The binder covered a mostly helical patch of a rubrerythrin diiron-binding domain-containing protein from a Candidatus Bathyarchaeota archaeon, where aromatic and aliphatic side chains lay among polar and charged ones. Every structure and binding verdict here was computed rather than measured.

Target sequence: MKVITEWVRIELYCRDAYKRLASMTDNPYARSLFLWLSQACGSHAQYLKKALEILGWQFPQELSKPKKPSRLQSRQYGCDVEEVYWTAKEYLTLEEEMKKTYTVLSTQIDDPKARDILDQMVKEEEDHYRELSQLVQVFEQTYTNLKEEPSQEIVEVS

Starting minibinder, 65 residues: QGDLTFEEAAERLEELIDEDDEDSDDEMVALLMYLFSKVKGDEERERLRKIFARLLRRSFRRRRQ

Predicted structure:
């Protein structure tokens, strides 16, 4: 149950982060994908809260605050295209972790209604990964200089 | 826009791309979000991939604004 509450907070962070990514590009495709992913993260936070309710758990208000996943790194980018591309690649790893986490939780939960919620979320994470991977691939096919990973720098958290 | 098929929505989106009117970007976003919810197979994914490539080239031209 503690894992589910943690992932509610992570999904809320990703909702806000995807919305910010959408505002950083004027490409309608990338903007649309990030808005779509943002809405999906918000829905997943609500699905996880519903699963907690079905399992008889209270959801404390402080656990509604977004929580940045510790695996995300700060990087300095030369332009908007680089920032969108490398951030999308980082979020591919996070989407894969979400799928893995929800898959494991689904196998551990005995309540069939709560399990069905998690199973649906696993299917949606496959779709998220597939579409985000396609965005990354099109960027790579279009921009040859993106294949060079940007230097990691220590930057102040914004 | 309740019952557009994937094909009808994709055709409308392609028309908007050809028009290249900045005022149509909100409609394109709505169509793309709809299309993401409707993708079911490889043929549909390939069509979206081609649309993305066209829009990415258009974004290059606009980023100098």
């Amino acid at each position: 149950m503690k894992v589910i509450t943690e992932w509610v907070r992570i999904e809320l962070y990703c909702r806000d982060a995807y919305k910010r990514l959408a505002s950083m590009t004027d490409n309608p495709y990338a903007r649309s994908l990030f808005l779509w992913l943002s809405q999906a993260c918000g829905s997943h936070a609500q699905y996880l809260k519903k699963a907690l309710e079905i399992l008889g758990w209270q959801f404390p208000q402080e656990l509604s605050k977004p929580k940045k996943p510790s695996r995300l790194q700060s990087r300095q980018y030369g332009c908007d295209v680089e920032e969108v591309y490398w951030t999308a690649k980082e979020y591919l790893t996070l989407e894969e972790e979400m799928k893995k986490t929800y898959t494991v939780l689904s196998t551990q939960i005995d309540d069939p209604k709560a399990r069905d919620i998690l199973d649906q979320m696993v299917k949606e994470e496959e779709d998220h990964y597939r579409e985000l991977s396609q965005l990354v691939q099109v960027f790579e096919q279009t921009y040859t200089n993106l294949k060079e990973e940007p230097s990691q720098e220590i930057v102040e958290v914004s | 826009q309740g019952d557009l098929t994937f094909e009808e929505a994709a055709e409308r989106l392609e028309e908007l791309i050809d028009e290249d009117d900045e005022d149509s970007d909100d409609e394109m976003v709505a169509l793309l979000m709809y299309l993401f919810s409707k993708v079911k197979g490889d043929e549909e994914r390939e069509r979206l991939r081609k649309i993305f490539a066209r829009l990415l080239r258009r974004s290059f031209r606009r980023r100098r604004q």

## Trial 1

V29R was annotated as reducing predicted affinity. In binder helix 2, Val29 had rested against target Ser32 and made a backbone hydrogen bond to it. The variant could not be placed reliably, perhaps because a long, charged side chain did not fit so close an approach. The starting design remained the current lead.

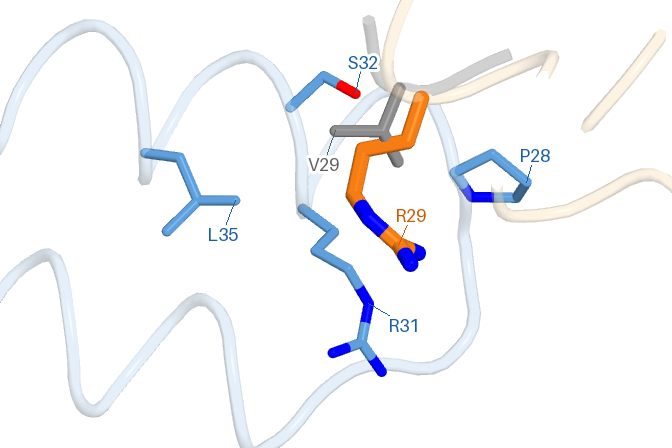
V29R near target Pro28, Arg31 and Ser32, with the old side chain gray, the new one orange and target residues blue. Throughout, dashed lines are the polar contacts of just the one model drawn; the text goes by what most predictions agree on, which may be fewer bonds.

## Trial 2

The V39L variant looked like neither a better nor a worse predicted binder than the current lead. The longer side chain turned this loop residue's glancing contact with target Glu131 into packing, without evident benefit, and was not kept.

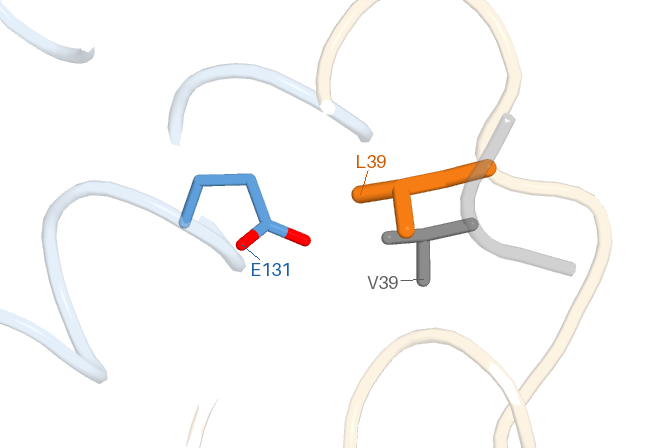
V39L beside target Glu131.

## Trial 3

Against the current lead, R45L with L55M and L56S ranked far lower for predicted binding. These helix 3 positions had contacted the target at Arg130, at Pro28 and Tyr29, and at Phe139 and Thr142, respectively. No dependable pose emerged. Disturbing both leucine contacts may have mattered, but no substitution was isolated.

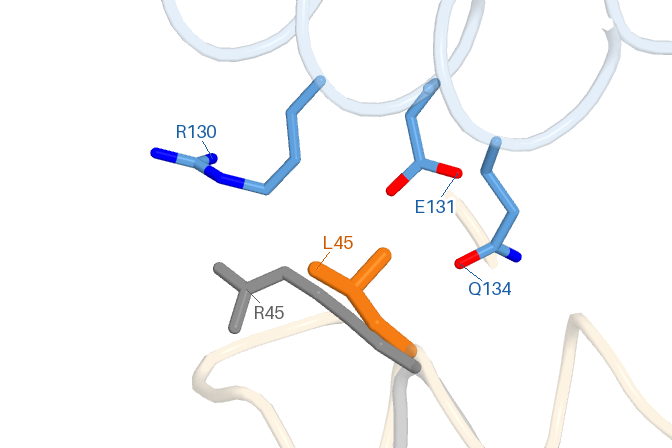
R45L overlaid on the earlier pose, near target Arg130, Glu131 and Gln134.

## Trial 4

Together, V29M, F36Q, L56Y and F60L were predicted to be affinity-reducing. Binder Phe36 had nestled among target Tyr29, Ser32, Leu33 and Trp36, a largely nonpolar site that glutamine might fill poorly. The variant's placement was uncertain, and two other contacting residues had also changed.

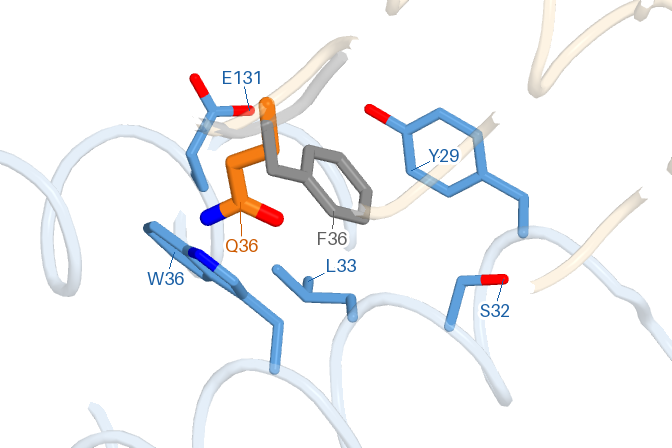
F36Q on the earlier pose, among target Tyr29, Leu33 and Trp36.

## Trial 5

The variant with F36W, A53D and R58Y looked like a worse predicted binder than the current lead. Binder Ala53 and Arg58 had only grazed target Val138 and Pro28, respectively. Tryptophan may have crowded the site of binder Phe36, though there was no trustworthy pose to confirm this.

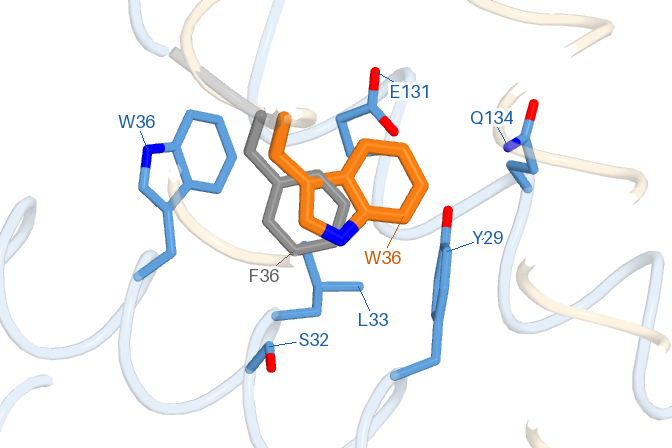
F36W on the earlier pose, with target Tyr29, Leu33 and Trp36.

## Trial 6

D25S, R45L, F52M and L56M together ranked far below the current lead for predicted binding. Binder Phe52 had lain against target Tyr29, Leu135, Val138 and Phe139, the last shared with binder Leu56. The variant had no well-defined pose, so contacts could not explain the drop.

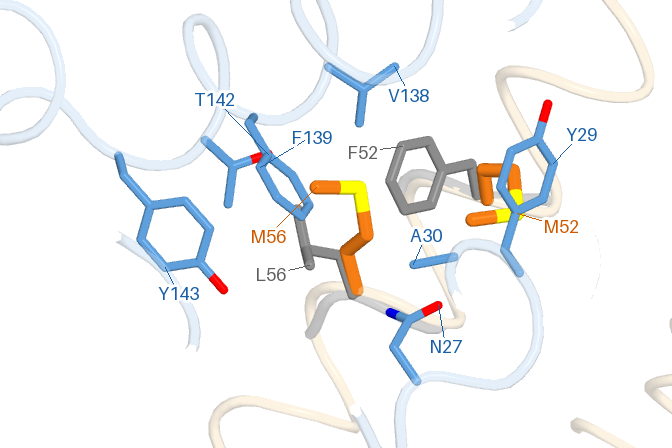
F52M and L56M on the earlier pose, near target Tyr29, Val138, Phe139 and Thr142.

## Trial 7

The combination of S37P, F52Q and L56A was predicted to be strongly affinity-enhancing. Binder Gln52 kept target Tyr29, Leu135 and Val138, and binder Ala56 kept target Thr142, but neither reached target Phe139. The new proline, like the serine, only brushed target Trp36.

Elsewhere, target Pro28 lost binder Leu32 and gained binder Asp25. Binder Ser59 formed a hydrogen bond to target Asp26, and binder Arg63 met target Val81. Less bulk on helix 3 may have let its far end settle against the target, although the proline could also have contributed. All three substitutions entered the current lead.

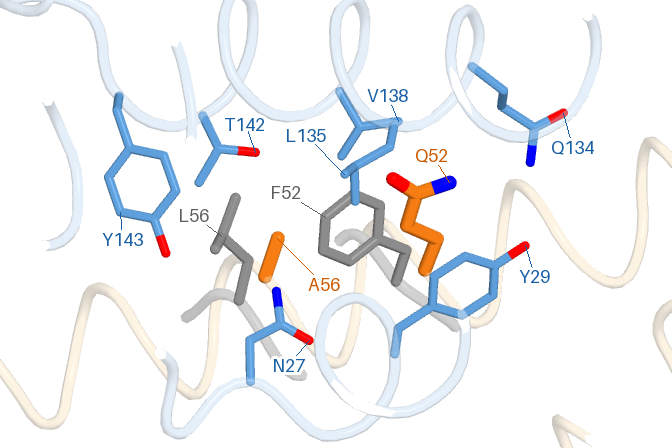
F52Q and L56A with target Tyr29, Leu135, Val138 and Thr142.

## Trial 8

With L32F, R45L, L48I and L55I, the design looked like a far worse predicted binder than the current lead. Binder Phe32 reached target Pro28, but binder Ile55 lost target Tyr29 and binder Gln52 lost target Leu135. The hydrogen bond to target Asp26 also disappeared, as did a salt bridge from binder Arg63 to target Asp80, suggesting that helix 3 sat less well.

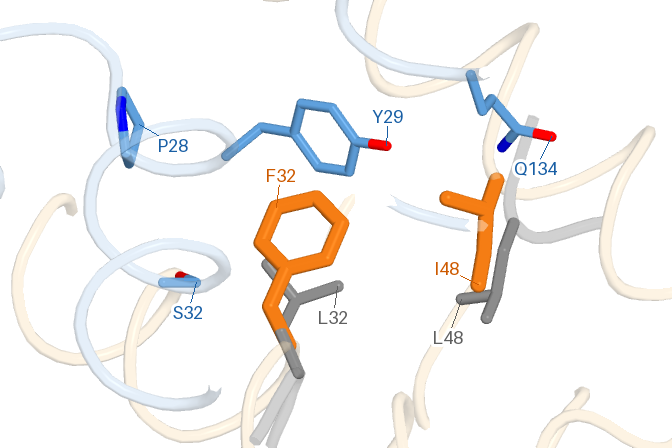
L32F and L48I with target Pro28, Tyr29, Ser32 and Gln134.

## Trial 9

Benchmarked against the current lead, I17V, R49L, Q52F and A56L together ranked lower for predicted binding. Position 17 stayed off the interface, while the other three added contacts with target Val138, Asn27 and Phe139. Binder Arg45 gained a salt bridge to target Glu131. However, binder Val29 and Leu55 lost their packing against target Ser32 and Tyr29, respectively. The restored bulk may have bought new contacts at the expense of more useful ones.

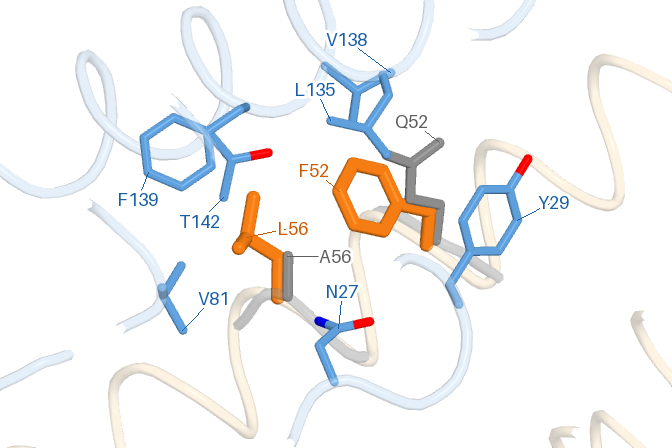
Q52F and A56L near target Tyr29, Val138 and Phe139, with the old binder laid onto the new pose.

## Trial 10

V29D, V39Q and R57Y were jointly annotated as sharply reducing predicted affinity. Binder Val29 had fitted against target Pro28, Arg31 and Ser32, whereas the other two positions hardly reached the target. No reliable pose resulted. Partly burying a carboxylate was a plausible cost, even beside an arginine.

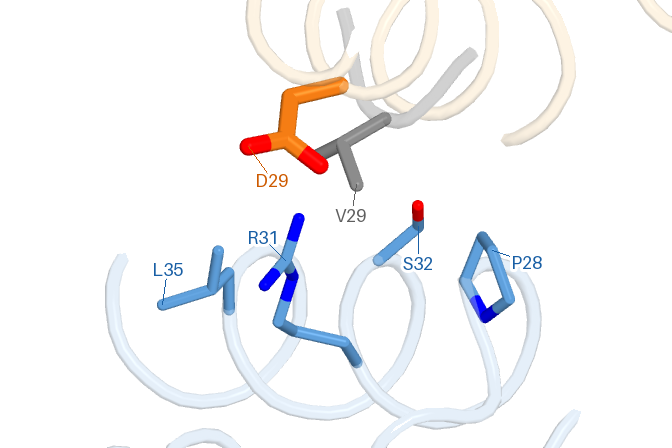
V29D on the earlier pose, beside target Pro28, Arg31 and Ser32.

## Trial 11

The D26A, L48Y and Q52F variant looked like a much worse predicted binder than the current lead. It removed the salt bridge between binder Asp26 and target Arg31 and introduced two rings at positions near target Tyr29. Either lost charge pairing or crowding could have hurt, but the complex was too uncertain to tell.

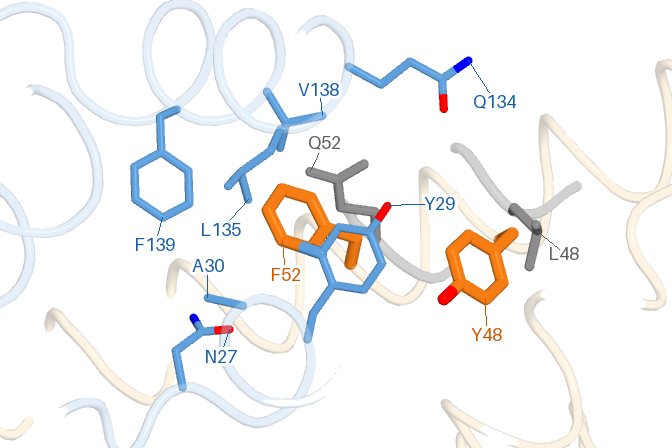
Q52F and L48Y with target Tyr29, Gln134 and Val138.

## Trial 12

Compared with the current lead, V29F, L48Y, R49A and R57K together ranked far lower for predicted binding. Rings replaced binder Val29, close against target Ser32, and binder Leu48, which had skimmed target Tyr29 and Gln134. Alanine also removed an arginine that had leaned on that glutamine. Without a settled pose, crowding remained only a possible cause.

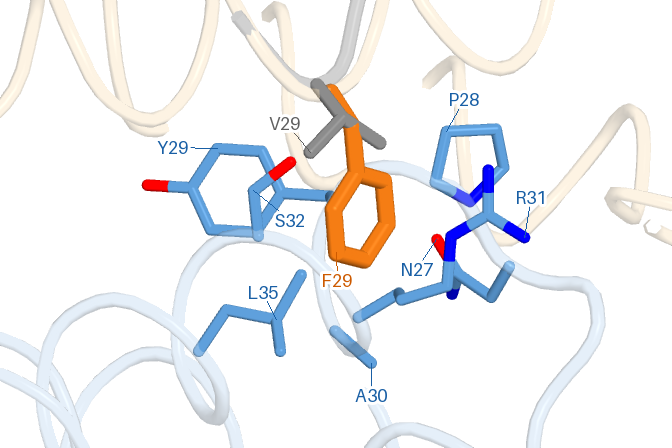
V29F on the earlier pose, near target Pro28, Arg31 and Ser32.

## Trial 13

F60L was annotated as enhancing predicted affinity. Both side chains, late in helix 3, lay against target Tyr143, so the contacts did not explain the gain. A smaller nonpolar group may simply have fitted more easily. The substitution joined the current lead.

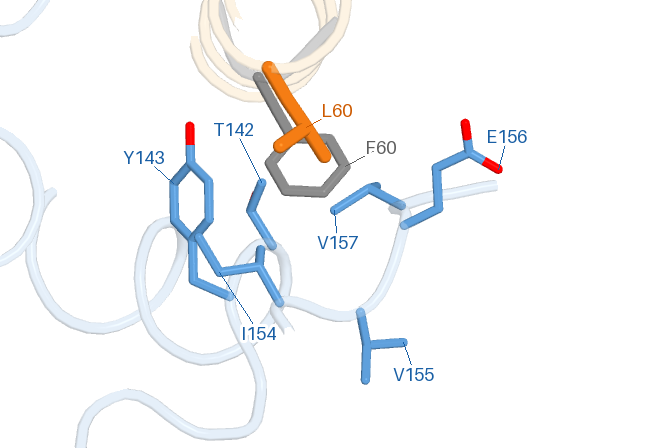
F60L beside target Thr142 and Tyr143.

## Trial 14

The variant carrying G41S, R49V, Q52F and S59T looked like a far worse predicted binder than the current lead. Binder Phe52 added target Asn27 and Phe139, but binder Thr59 lacked the hydrogen bond to target Asp26, and binder Arg63 left target Val81. Binder Val49 scarcely reached target Gln134, and position 41 stayed off the interface. Again, broader contact at position 52 came with losses elsewhere.

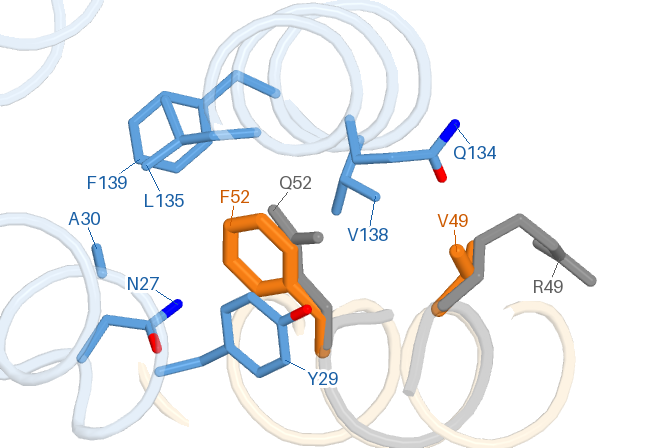
Q52F and R49V with target Tyr29, Gln134, Val138 and Phe139.

## Trial 15

P37M, L48W and R57F together ranked far below the current lead for predicted binding. None of the replaced residues had made more than slight target contact, yet the variant could not be positioned with confidence. Tryptophan may have been too large beside target Tyr29 and Gln134, or the binder's own packing may have suffered.

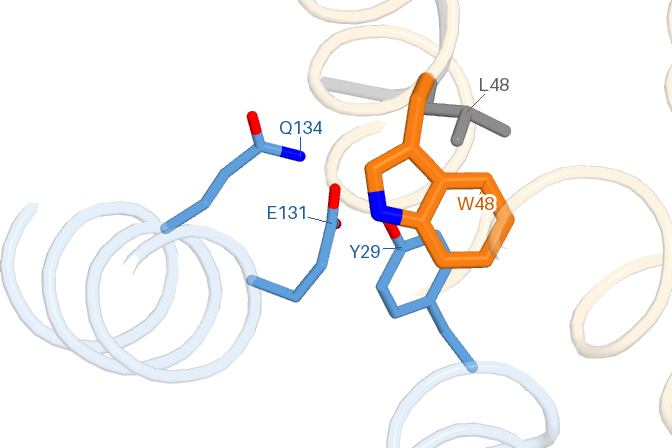
L48W on the earlier pose, near target Tyr29, Glu131 and Gln134.

## Trial 16

F36L, V39Y, R45Y and R64Y were together predicted to be strongly affinity-reducing. The binder shifted, and its Leu36 contacted only target Trp36 and Glu131. Binder Tyr39 hydrogen-bonded to target Arg130, and binder Asp26 paired with target Arg31. These polar gains apparently did not offset lost packing, including that of binder Leu32 with target Tyr29 and of binder Gln52 with target Leu135 and Val138.

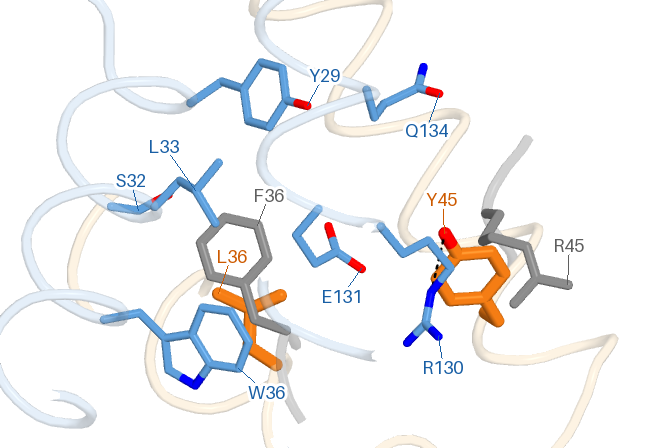
F36L and R45Y with target Tyr29, Trp36, Arg130 and Glu131.

## Trial 17

With L32I, F36L, R49F and L60A, the design looked like a better predicted binder than the current lead. Binder Phe49 spread from target Gln134 onto Gln137 and Val138, plausibly covering more nonpolar surface. Binder Leu36 retained target Leu33 and Trp36, trading Tyr29 and Ser32 for Glu131, while binder Ile51 picked up target Tyr29. Binder Ile32 and Ala60 kept their predecessors' partners.

All four substitutions were carried forward, with none individually creditable. F36L had now appeared in both a loss and a gain, which suggested that the accompanying changes mattered.

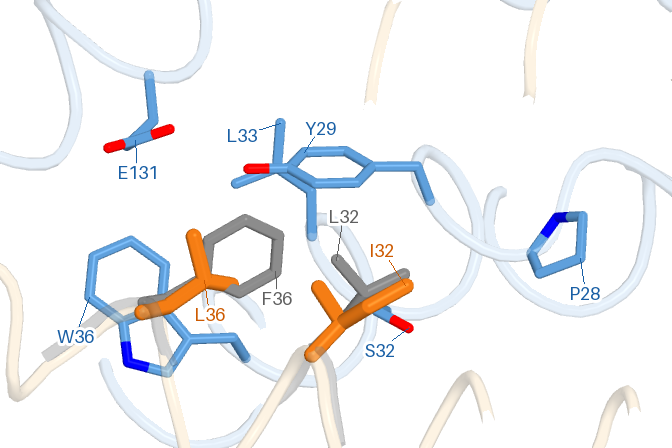
F36L and L32I with target Tyr29, Ser32, Leu33 and Trp36.

## Trial 18

Against the current lead, M33I ranked lower for predicted binding. In helix 2, methionine had spanned target Ser32, Leu35 and Trp36, but isoleucine fell short of the tryptophan. Neighboring binder residues lost contacts with target Pro28 and Tyr29 and the backbone hydrogen bond to target Ser32, although binder Asp26 gained a salt bridge to target Arg31. The site seemed to need methionine's unbranched reach.

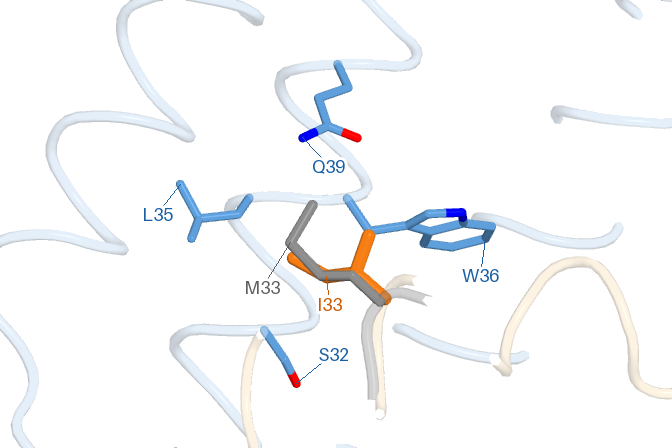
M33I with target Ser32, Leu35 and Trp36.

## Trial 19

R45S was predicted to be affinity-neutral. Serine removed a positive charge near target Arg130 and hydrogen-bonded to target Gln134, but gave up the packing against that arginine. These effects may have cancelled, and the substitution was not adopted.

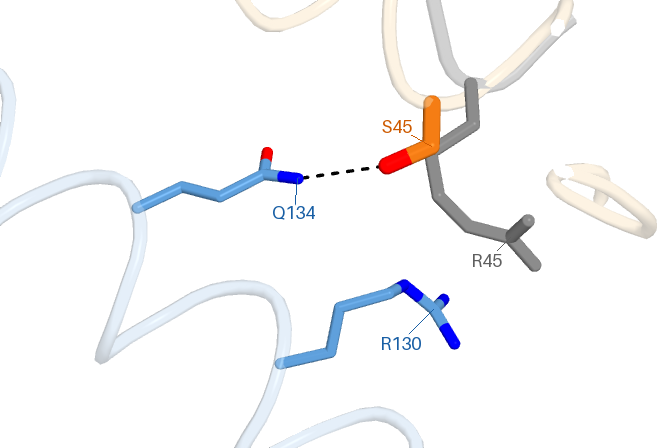
R45S with target Arg130 and Gln134.

## The final design and what the predictions favored

The best design came from trial 17 and ranked far above the start for predicted binding. It carried L32I, F36L, S37P, R49F, F52Q, L56A and F60A.

Final sequence: QGDLTFEEAAERLEELIDEDDEDSDDEMVALIMYLLPKVKGDEERERLFKIQARLARRSARRRRQ

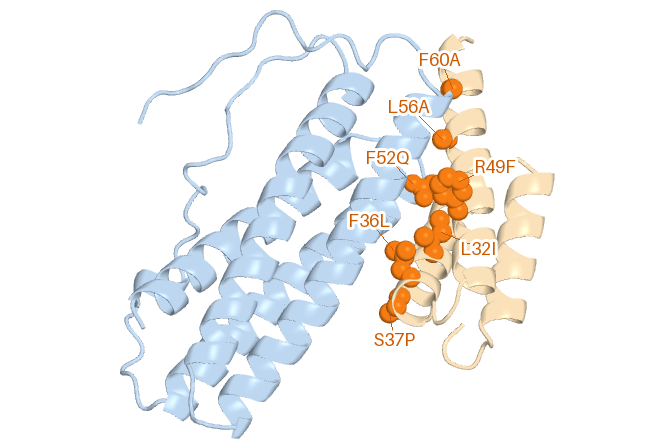
The final complex, with the target pale blue, the binder pale orange and side chains that differ from the start as orange spheres.

On binder helix 2, the predictions favored compact Val29 against target Pro28, Arg31 and Ser32, and long, flexible Met33 reaching target Trp36. Single substitutions supported both. Nonpolar residues at binder positions 32 and 36 covered target Tyr29, Leu33 and Trp36.

On helix 3, mostly on the evidence of grouped substitutions, they favored binder Phe49 and Gln52 over target Val138, aliphatic residues at 51 and 55 against target Tyr29, and small side chains at 56 and 60 facing target Thr142 and Tyr143. Binder Ser59 and Arg63 supplied a hydrogen bond and a salt bridge to target Asp26 and Asp80, respectively.

The predictions argued against large or charged residues at binder position 29 and isoleucine at 33. Aromatics at 48, leucine or tyrosine at 45 and a return to phenylalanine at 52 appeared only in losing combinations. Extra contacts were not rewarded when existing ones with target Tyr29, Ser32 or Asp26 were lost without replacement.